The target is prephenate dehydratase from Lactobacillaceae.

Target sequence: MQIHTLGPKTTDSYNAYQYACQHLEGVRKYDVSLHPSFQDIYAKLDQYHGDLFLVPVAYRNSDGTNWTDNNLIFGQQLSIVNCFHLPLRTMVLVQNKNCQNGRSIIHPSTIGILNNCLPTIDTQKIKFVTSKPLALSTFLEQHFQFGIFSYGDFEPHDTDQYQILTRLNPHMIWCLYQIK

Starting nanobody, numbered sequentially along the chain: QVQLQESGGGTVQPGGSLKLSCSAAPEIRRRSNGMGWFRQAPGQEREFVAGILFIYGIMYYADSVKGRFTISRDNAMNAVYLQMNSVKAEDTAVYYCAADGFNIFSSEEEDYKYWGQGTQVTVSS

Structure prediction before any mutation:
């Protein structure tokens, strides 16, 4: 029997799985199965009868379908057996002091953080990426003045070059399904 | 191969309005995070006009068109629109619809992998 969620082990989903193992009765008996996307899990529910499925309530697919849409679409295949909240990993807004080009690299979900902290940002100079790890790797490999990503993933060698402008630990609500 | 098709171009008087449409092949829609409009006037480089990021409905505009142009999307029709209001002579250009290729969406031309053939907009008195 398995519990399905988003991988790799560096994701907030994996952290939520570990929390569920420690605090929710019966979860530890399930072996974790890490998937490349939640969409991959939803597409294969017929293969996972009797398993658990862990997904954030804020989930939204690239086609715009969200957790609510999927809960209704798959309502005959899924039973909600628990919900809990956890802080996400600390996110940081970082400035590269060696770069004055006004360019920002972020995941779209963090646009509110960027605008609140830097209200005069040039919105034409924002690049959006599909994941927070990709925001960090792109920030380090290309020339961006600002970026938003997870603090624990940000390990710069030159602390004179980079400045953390703000830190956040927003909470996420997690839904634990039984797959019927 | 033509995977994006623009329509709605034409002649319009200064101060008038025009609505451009862009339809995308289903595979472009599934693989793209967003779509945008660019324009090119004779003798000039192609410039960003407006973009829409599908998953969060984030819309952004070049400063030259803010408050006059509106980008929108019809989820059911797989179409993206550019509503052009209060048009000016400097809006005369060929307008191109574009879609990003993968993981990156921006106002930068090089981040767009798929392009339409363009539609002419002429603002004349």
């Amino acid at each position: 029997m398995q519990i399905h969620t988003l991988g790799p082990k560096t994701t907030d989903s994996y952290n939520a799985y570990q929390y569920a193992c420690q605090h929710l009765e019966g979860v530890r008996k399930y072996d974790v199965s890490l998937h490349p996307s939640f969409q991959d899990i939803y597409a294969k529910l017929d293969q996972y009868h009797g398993d658990l499925f862990l997904v954030p309530v804020a989930y939204r697919n690239s086609d715009g379908t969200n957790w609510t849409d999927n809960n209704l679409i798959f309502g005959q295949q899924l039973s909600i057996v628990n919900c809990f909240h956890l802080p996400l990993r600390t996110m940081v807004l970082v400035q590269n002091k060696n770069c004055q080009n006004g360019r920002s690299i972020i995941h779209p979900s963090t646009i509110g953080i960027l605008n609140n902290c830097l209200p005069t940002i040039d919105t034409q100079k924002i690049k959006f990426v599909t994941s927070k790890p990709l925001a960090l790797s792109t920030f380090l490999e290309q020339h961006f003045q600002f970026g938003i990503f997870s603090y624990g993933d940000f390990e710069p060698h030159d602390t004179d070059q980079y400045q953390i402008l703000t830190r956040l630990n927003p909470h996420m609500i997690w839904c634990l399904y039984q797959i019927k | 191969q033509v995977q994006l098709q623009e329509s709605g171009g034409g002649t319009v008087q200064p101060g008038g309005s025009l609505k451009l449409s862009c339809s995308a092949a289903p595979e472009i829609r599934r693989r793209s995070n967003g779509m945008g409009w660019f324009r090119q006037a004779p003798g000039q480089e192609r410039e960003f006009v407006a973009g829409i990021l599908f998953i969060y409905g984030i819309m952004y505009y070049a400063d030259s068109v803010k408050g006059r142009f509106t980008i929108s999307r019809d989820n059911a029709m797989n179409a993206v629109y550019l509503q052009m209001n209060s048009v000016k002579a400097e809006d005369t250009a060929v307008y191109y619809c574009a879609a990003d290729g993968f993981n990156i969406f921006s106002s930068e031309e090089e981040d767009y992998k798929y392009w339409g053939q363009g539609t002419q907009v002429t603002v004349s008195s």

All structures and binding effects described here come from computation, not from measurement.

## Round 1: F105L

The binder's F105, in CDR3, rests against the target's F128, and their backbones are hydrogen bonded. Should F105L be considered a gain-of-binding variant?

Prediction: No, it loses binding, and the starting design stays. The variant cannot be placed reliably on the target, so its contacts offer no explanation.

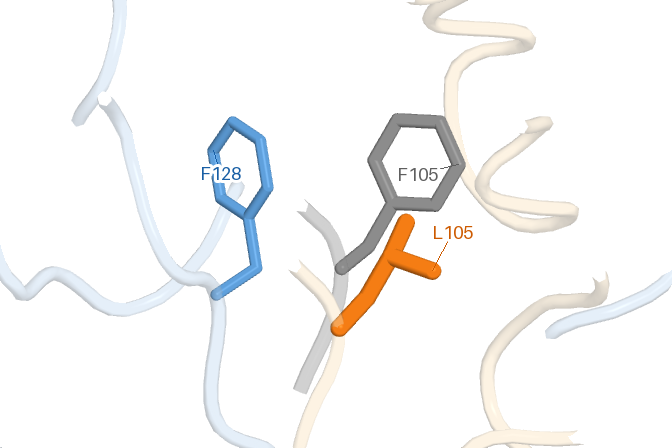
F105L beside target F128, with the old side chain gray, the new one orange and the target blue. Only one of the repeated predictions is pictured each time, with dashes for its possible hydrogen bonds; the text goes by what most predictions agree on, which may be fewer bonds.

## Round 2: I55G

In CDR2, I55 leans on the target loop at R60, N61 and S62. Does I55G improve on the starting design?

Prediction: Yes, binding improves, and I55G is carried forward. The side-chain packing gives way to a hydrogen bond between the backbones of G55 and target S62. Having no side chain probably lets glycine fit more closely against this loop.

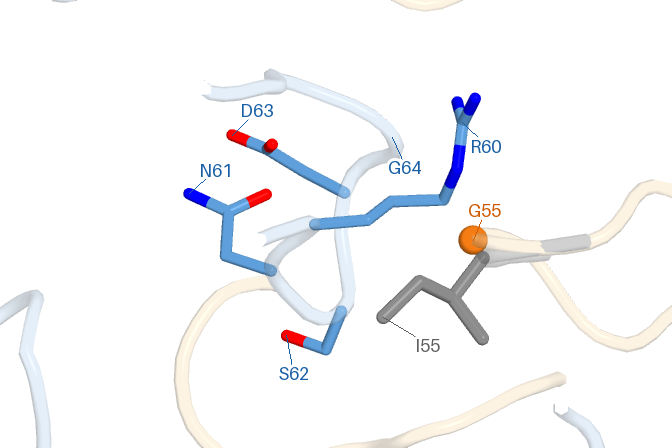
I55G beside target residues R60 to G64.

## Round 3: N33I

N33, in CDR1, only grazes target S62 and T130. What does N33I do to recognition of the target?

Prediction: Recognition improves, and N33I joins I55G. I33 settles against T130, while binder Y60 gains contact with target Q124 and binder I58 leaves target I111. A branched hydrocarbon may suit the threonine's methyl group better than a polar amide does.

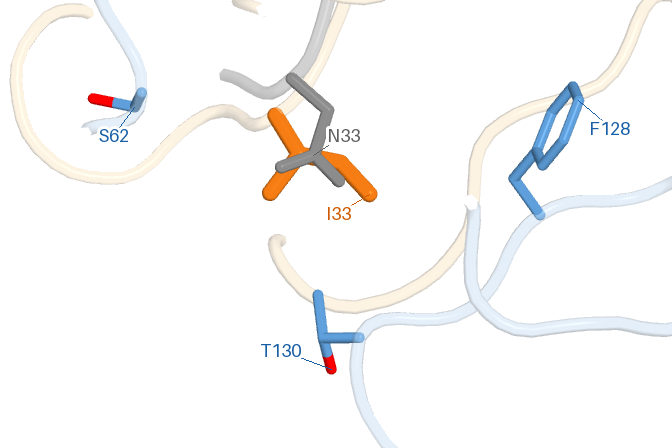
N33I with target S62, F128 and T130.

## Round 4: Y56H

The ring of Y56, in CDR2, lies against target R60 and P108. Would Y56H be an affinity-maturing change?

Prediction: No, it erodes affinity severely, so tyrosine stays. Histidine keeps P108 but loses R60, and binder N103 shifts its packing from target L134 to T130. The smaller ring may be unable to span the gap between the target's loops.

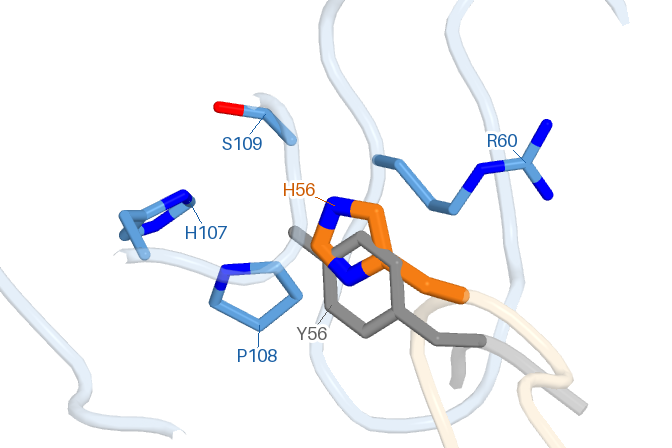
Y56H with target R60, H107, P108 and S109.

## Round 5: G55D

In the best design so far, the backbone of G55 hydrogen bonds to target R60. If the binder carried G55D, would binding get stronger?

Prediction: No, it would weaken greatly, and glycine is kept. Aspartate touches R60 without forming a salt bridge, and the hydrogen bond disappears. Binder Y56, Y60 and N103 also lose their packing on target R60, T123 and L134, respectively. Room seems to matter more here than a complementary charge.

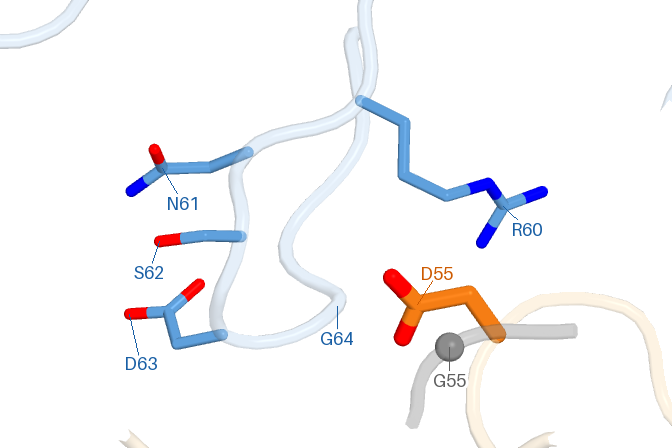
G55D beside target residues R60 to G64.

## Round 6: F102T

F102, in CDR3, makes only glancing contact with target T130. Does F102T count as a gain-of-binding variant?

Prediction: No, the effect is neutral, and the substitution is not kept. Threonine just brushes target L134. Binder R73 now touches target D63 and hydrogen bonds to its backbone, while binder N103 loses L134. The phenyl ring apparently contributes little to the interface.

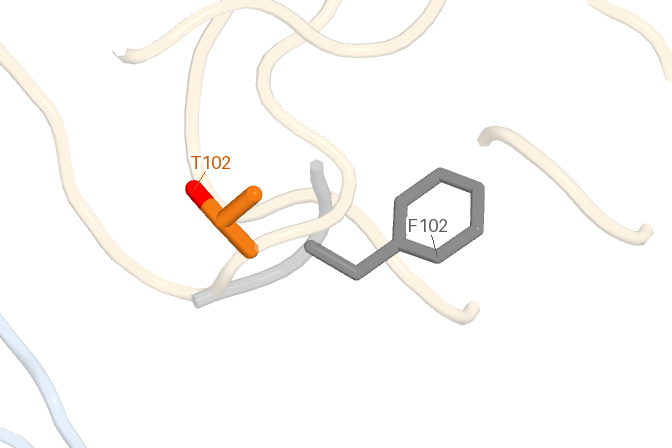
F102T, with no target residue near enough to be drawn.

## Round 7: I104V/E108D

Within CDR3, I104 sits against target K127, and E108 forms salt bridges with target R103 and K127. Does I104V/E108D bind better than the best design so far?

Prediction: No, binding is on a par, and the pair is set aside. V104 keeps K127 and adds target V129, while D108 preserves the salt bridges. Both substitutions conserve side-chain chemistry, which may be why so little changes.

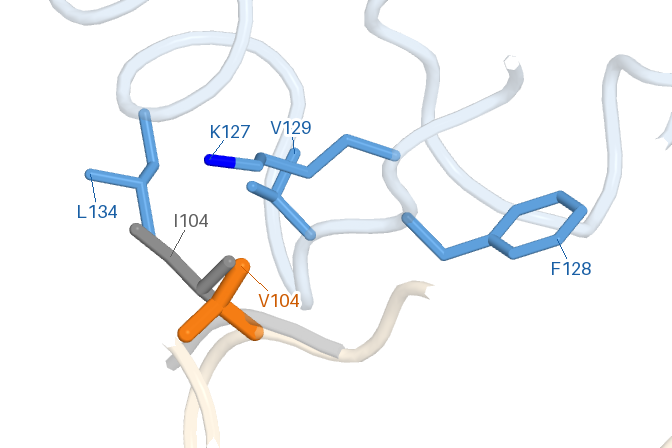
I104V with target K127, F128, V129 and L134.

## Round 8: F102G/I104V

Binder F102 scarcely reaches target T130, and binder I104 rests on target K127. How does F102G/I104V affect recognition?

Prediction: Recognition improves, and both substitutions are carried forward. G102 remains at the fringe of T130, and V104 again adds target V129. Glycine may help CDR3 settle along the target strand, but neither substitution is tested alone, so the credit belongs to the pair.

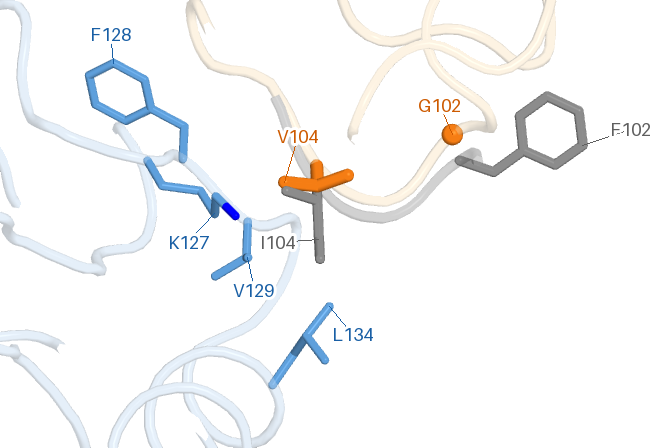
F102G/I104V with target K127, F128, V129 and L134.

## Round 9: I33L/G55W

Binder I33 contacts target T130, while the backbone of binder G55 bonds to target R60. Would I33L/G55W mature affinity?

Prediction: No, affinity falls steeply, and the pair is dropped. L33 adds target S62. W55 spreads over target R60, S62, H107 and P108 and bonds to the backbone of N61. Despite these and other gains, binder I58 loses target F128, binder Y60 its bond to target I126, and binder N103 its contact with target L134. The bulky indole may displace the rest of the interface, though leucine could share the blame.

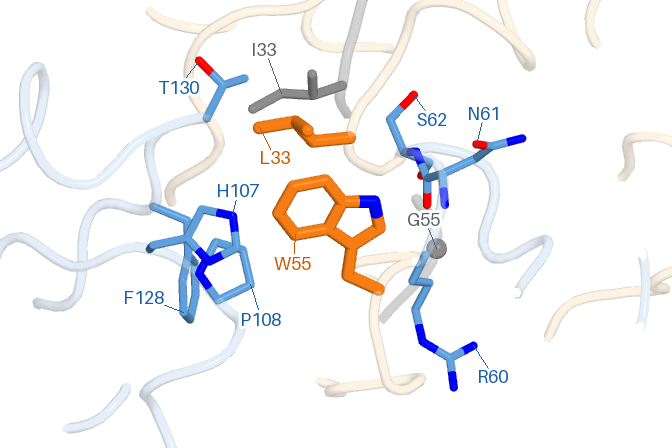
I33L/G55W with target R60 to S62, H107, P108, F128 and T130.

## Round 10: Y60M

Y60, in CDR2, hydrogen bonds to the target backbone at T123 and I126 and lies against T123, Q124 and F128. Would Y60M make binding stronger?

Prediction: No, binding would stay about the same, so Y60 remains. Methionine still touches T123 and Q124 but gives up F128 and the hydrogen bonds. Among other shifts, binder F48 and S107 gain contacts with Q124, which may offset the losses.

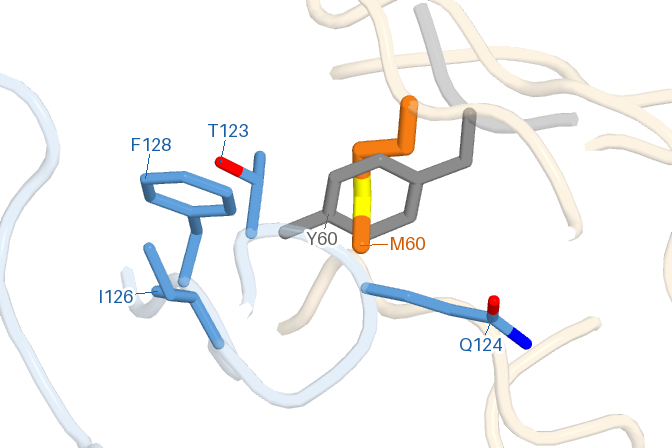
Y60M with target T123, Q124, I126 and F128.

## Round 11: I58V/F105I

I58 in CDR2 and F105 in CDR3 both press on target F128, and F105 also bonds to its backbone. Is I58V/F105I a gain-of-binding variant?

Prediction: No, binding is essentially unchanged, and neither substitution is kept. V58 adds target I111, and I105 retains the packing and the backbone bond, although binder Y60 and Y61 lose their hydrogen bonds. Isoleucine branches at its beta carbon and favors an extended backbone. That may suit pairing with the target strand better than leucine, which round 1 tests in an earlier design.

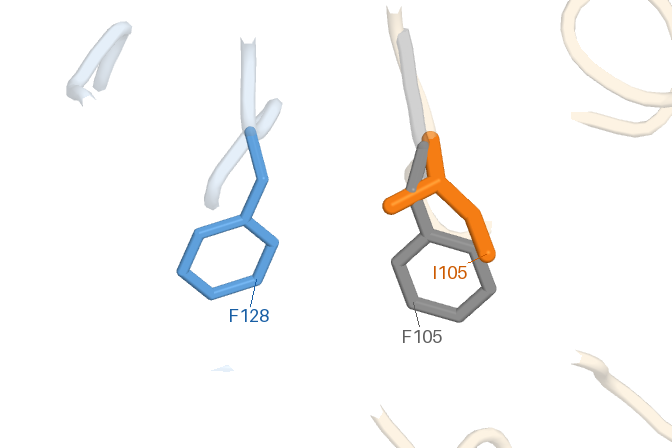
F105I beside target F128.

## Round 12: G55I

G55I restores the binder's original residue where glycine now bonds through its backbone to target R60. Is binding improved over the best design so far?

Prediction: No, binding declines sharply, and glycine stays. Isoleucine touches R60 but loses the hydrogen bond. Binder V104 parts from target V129, although binder S107 gains a bond to target Q124. This supports the idea that a side chain here obstructs a close fit.

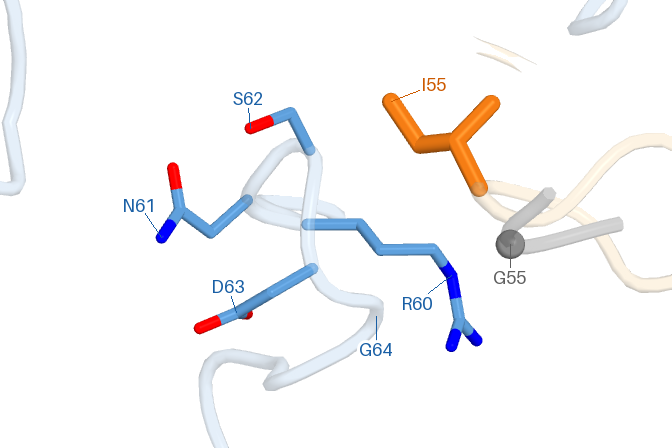
G55I beside target residues R60 to G64.

## Round 13: Y56F/F105D

Binder Y56 spans target R60 and P108, and binder F105 meets target F128 through both side chain and backbone. What happens to recognition with Y56F/F105D?

Prediction: Recognition suffers badly, and the pair is discarded. No dependable bound structure emerges, so there are no contacts to interpret. A charged aspartate probably fits poorly against the ring of F128, but the missing tyrosine hydroxyl may also matter.

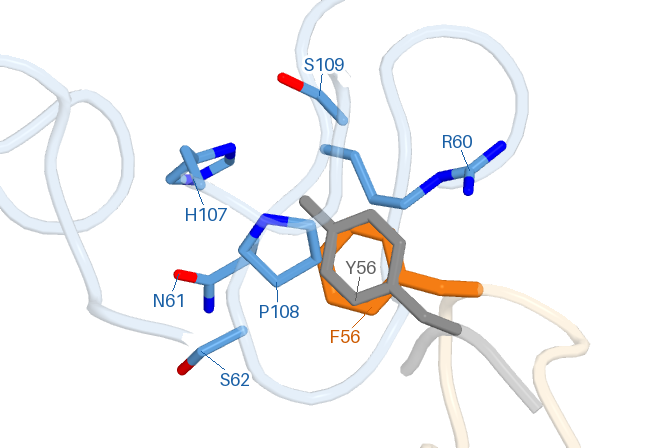
Y56F with target R60 to S62 and H107 to S109.

## Round 14: F105T

Binder F105 still lies against target F128, with their backbones paired. Should F105T be considered affinity-maturing?

Prediction: No, affinity stays flat, and F105 is retained. Threonine preserves the packing and the backbone bond. Binder Y56 and I58 gain target H107 and P108, respectively, while binder Y60 and Y61 lose hydrogen bonds. The ring thus appears dispensable when its replacement is beta-branched and suited to a strand.

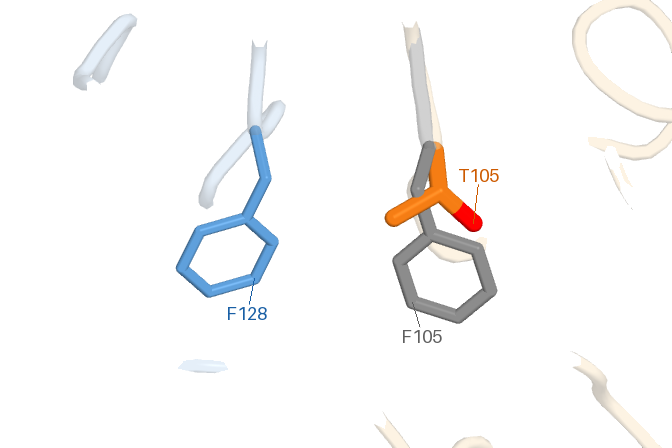
F105T beside target F128.

## Round 15: Y56Q/N103W

Binder Y56 touches target R60 and P108. N103, in CDR3, pairs its backbone with that of target T130 and contacts target L134. If the binder carried Y56Q/N103W, would it bind more strongly?

Prediction: No, binding would weaken, so neither substitution is kept. Q56 holds only P108, and W103 keeps the backbone bond but loses L134. Losing R60 echoes Y56H and may be part of the cost, though either substitution could be responsible.

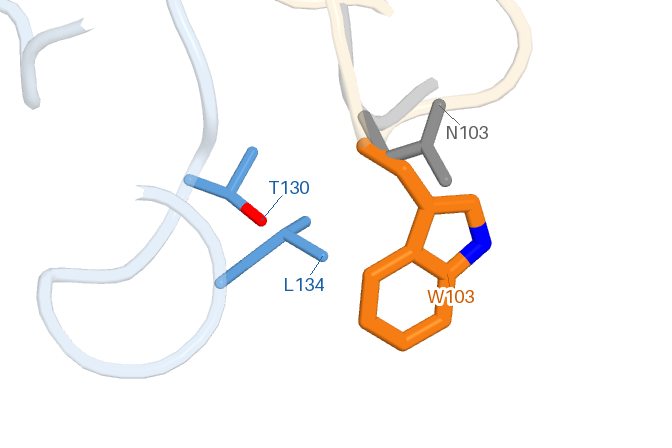
N103W with target T130 and L134.

## Round 16: G55L/Y60F

Binder G55 bonds to target R60, while binder Y60 bonds to target T123 and I126 and touches T123, Q124 and F128. Does G55L/Y60F bring a gain of binding?

Prediction: No, it loses binding, and the best design so far stands. L55 trades the hydrogen bond for packing against R60, and F60, lacking the hydroxyl, keeps only F128. Since Y60M is tolerated while G55D and G55I are not, leucine is the likelier cause, although it is not tested alone.

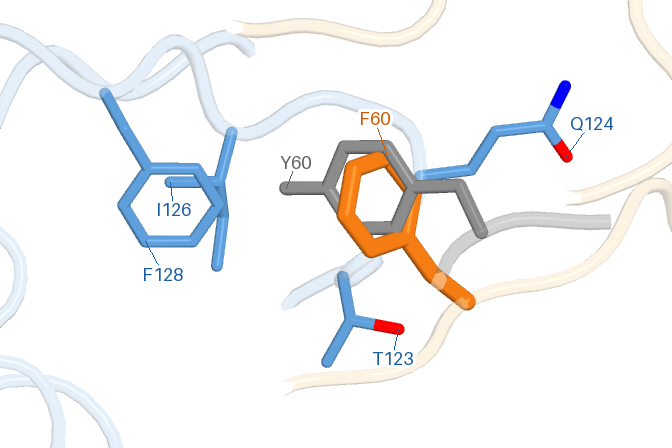
Y60F with target T123, Q124, I126 and F128.

## Round 17: E108D

The carboxylate of binder E108 pairs with the positive charges of target R103 and K127. Does E108D alone improve on the best design so far?

Prediction: No, binding is comparable, and E108 stays. Aspartate makes the same salt bridges, probably because the long, flexible arginine and lysine can adjust to a shorter partner.

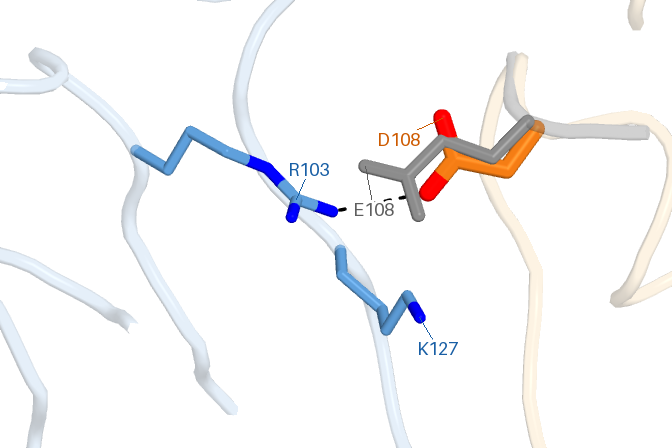
E108D with target R103 and K127.

## What this target wants from a binder

The best design overall carries N33I/I55G/F102G/I104V. It is predicted to bind far better than the starting nanobody, and its interface is modelled with confidence.

Final sequence: QVQLQESGGGTVQPGGSLKLSCSAAPEIRRRSIGMGWFRQAPGQEREFVAGILFGYGIMYYADSVKGRFTISRDNAMNAVYLQMNSVKAEDTAVYYCAADGGNVFSSEEEDYKYWGQGTQVTVSS

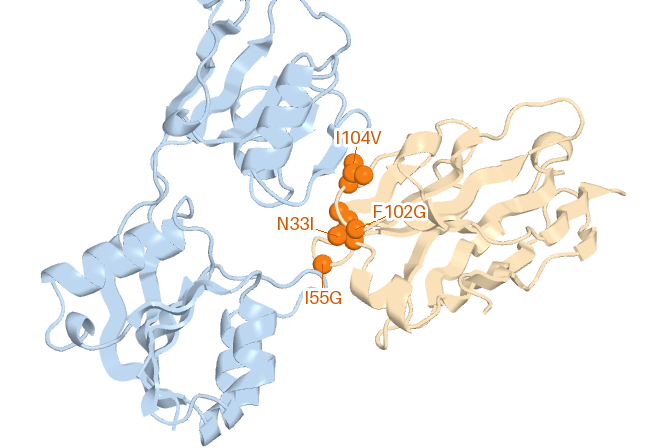
The final complex, with the target pale blue, the binder pale orange and the side chains that differ from the start as orange spheres.

The predictions favor a CDR3 that runs along target K127 to T130, held by backbone hydrogen bonds from binder N103 and F105. Position 105 accepts phenylalanine or threonine, and isoleucine alongside I58V. Glycine at 102 and valine at 104 are favored together. Acidic residues complement the nearby positive charges: either glutamate or aspartate at binder position 108 pairs with target R103 and K127, and binder D111 also engages K127.

In the other binder loops, the predictions favor isoleucine at 33 against target T130, glycine at 55 beside the target's R60 loop, and tyrosine at 56 across target R60 and P108. Binder L53, I58 and Y60 gather around target F128, with methionine tolerated at 60.

The clearest thing to avoid is a side chain at binder position 55, since every variant that adds one is predicted to bind less well, even when it makes new contacts. Histidine at 56 and leucine at 105 are also disfavored, as are the pairs Y56F/F105D and Y56Q/N103W.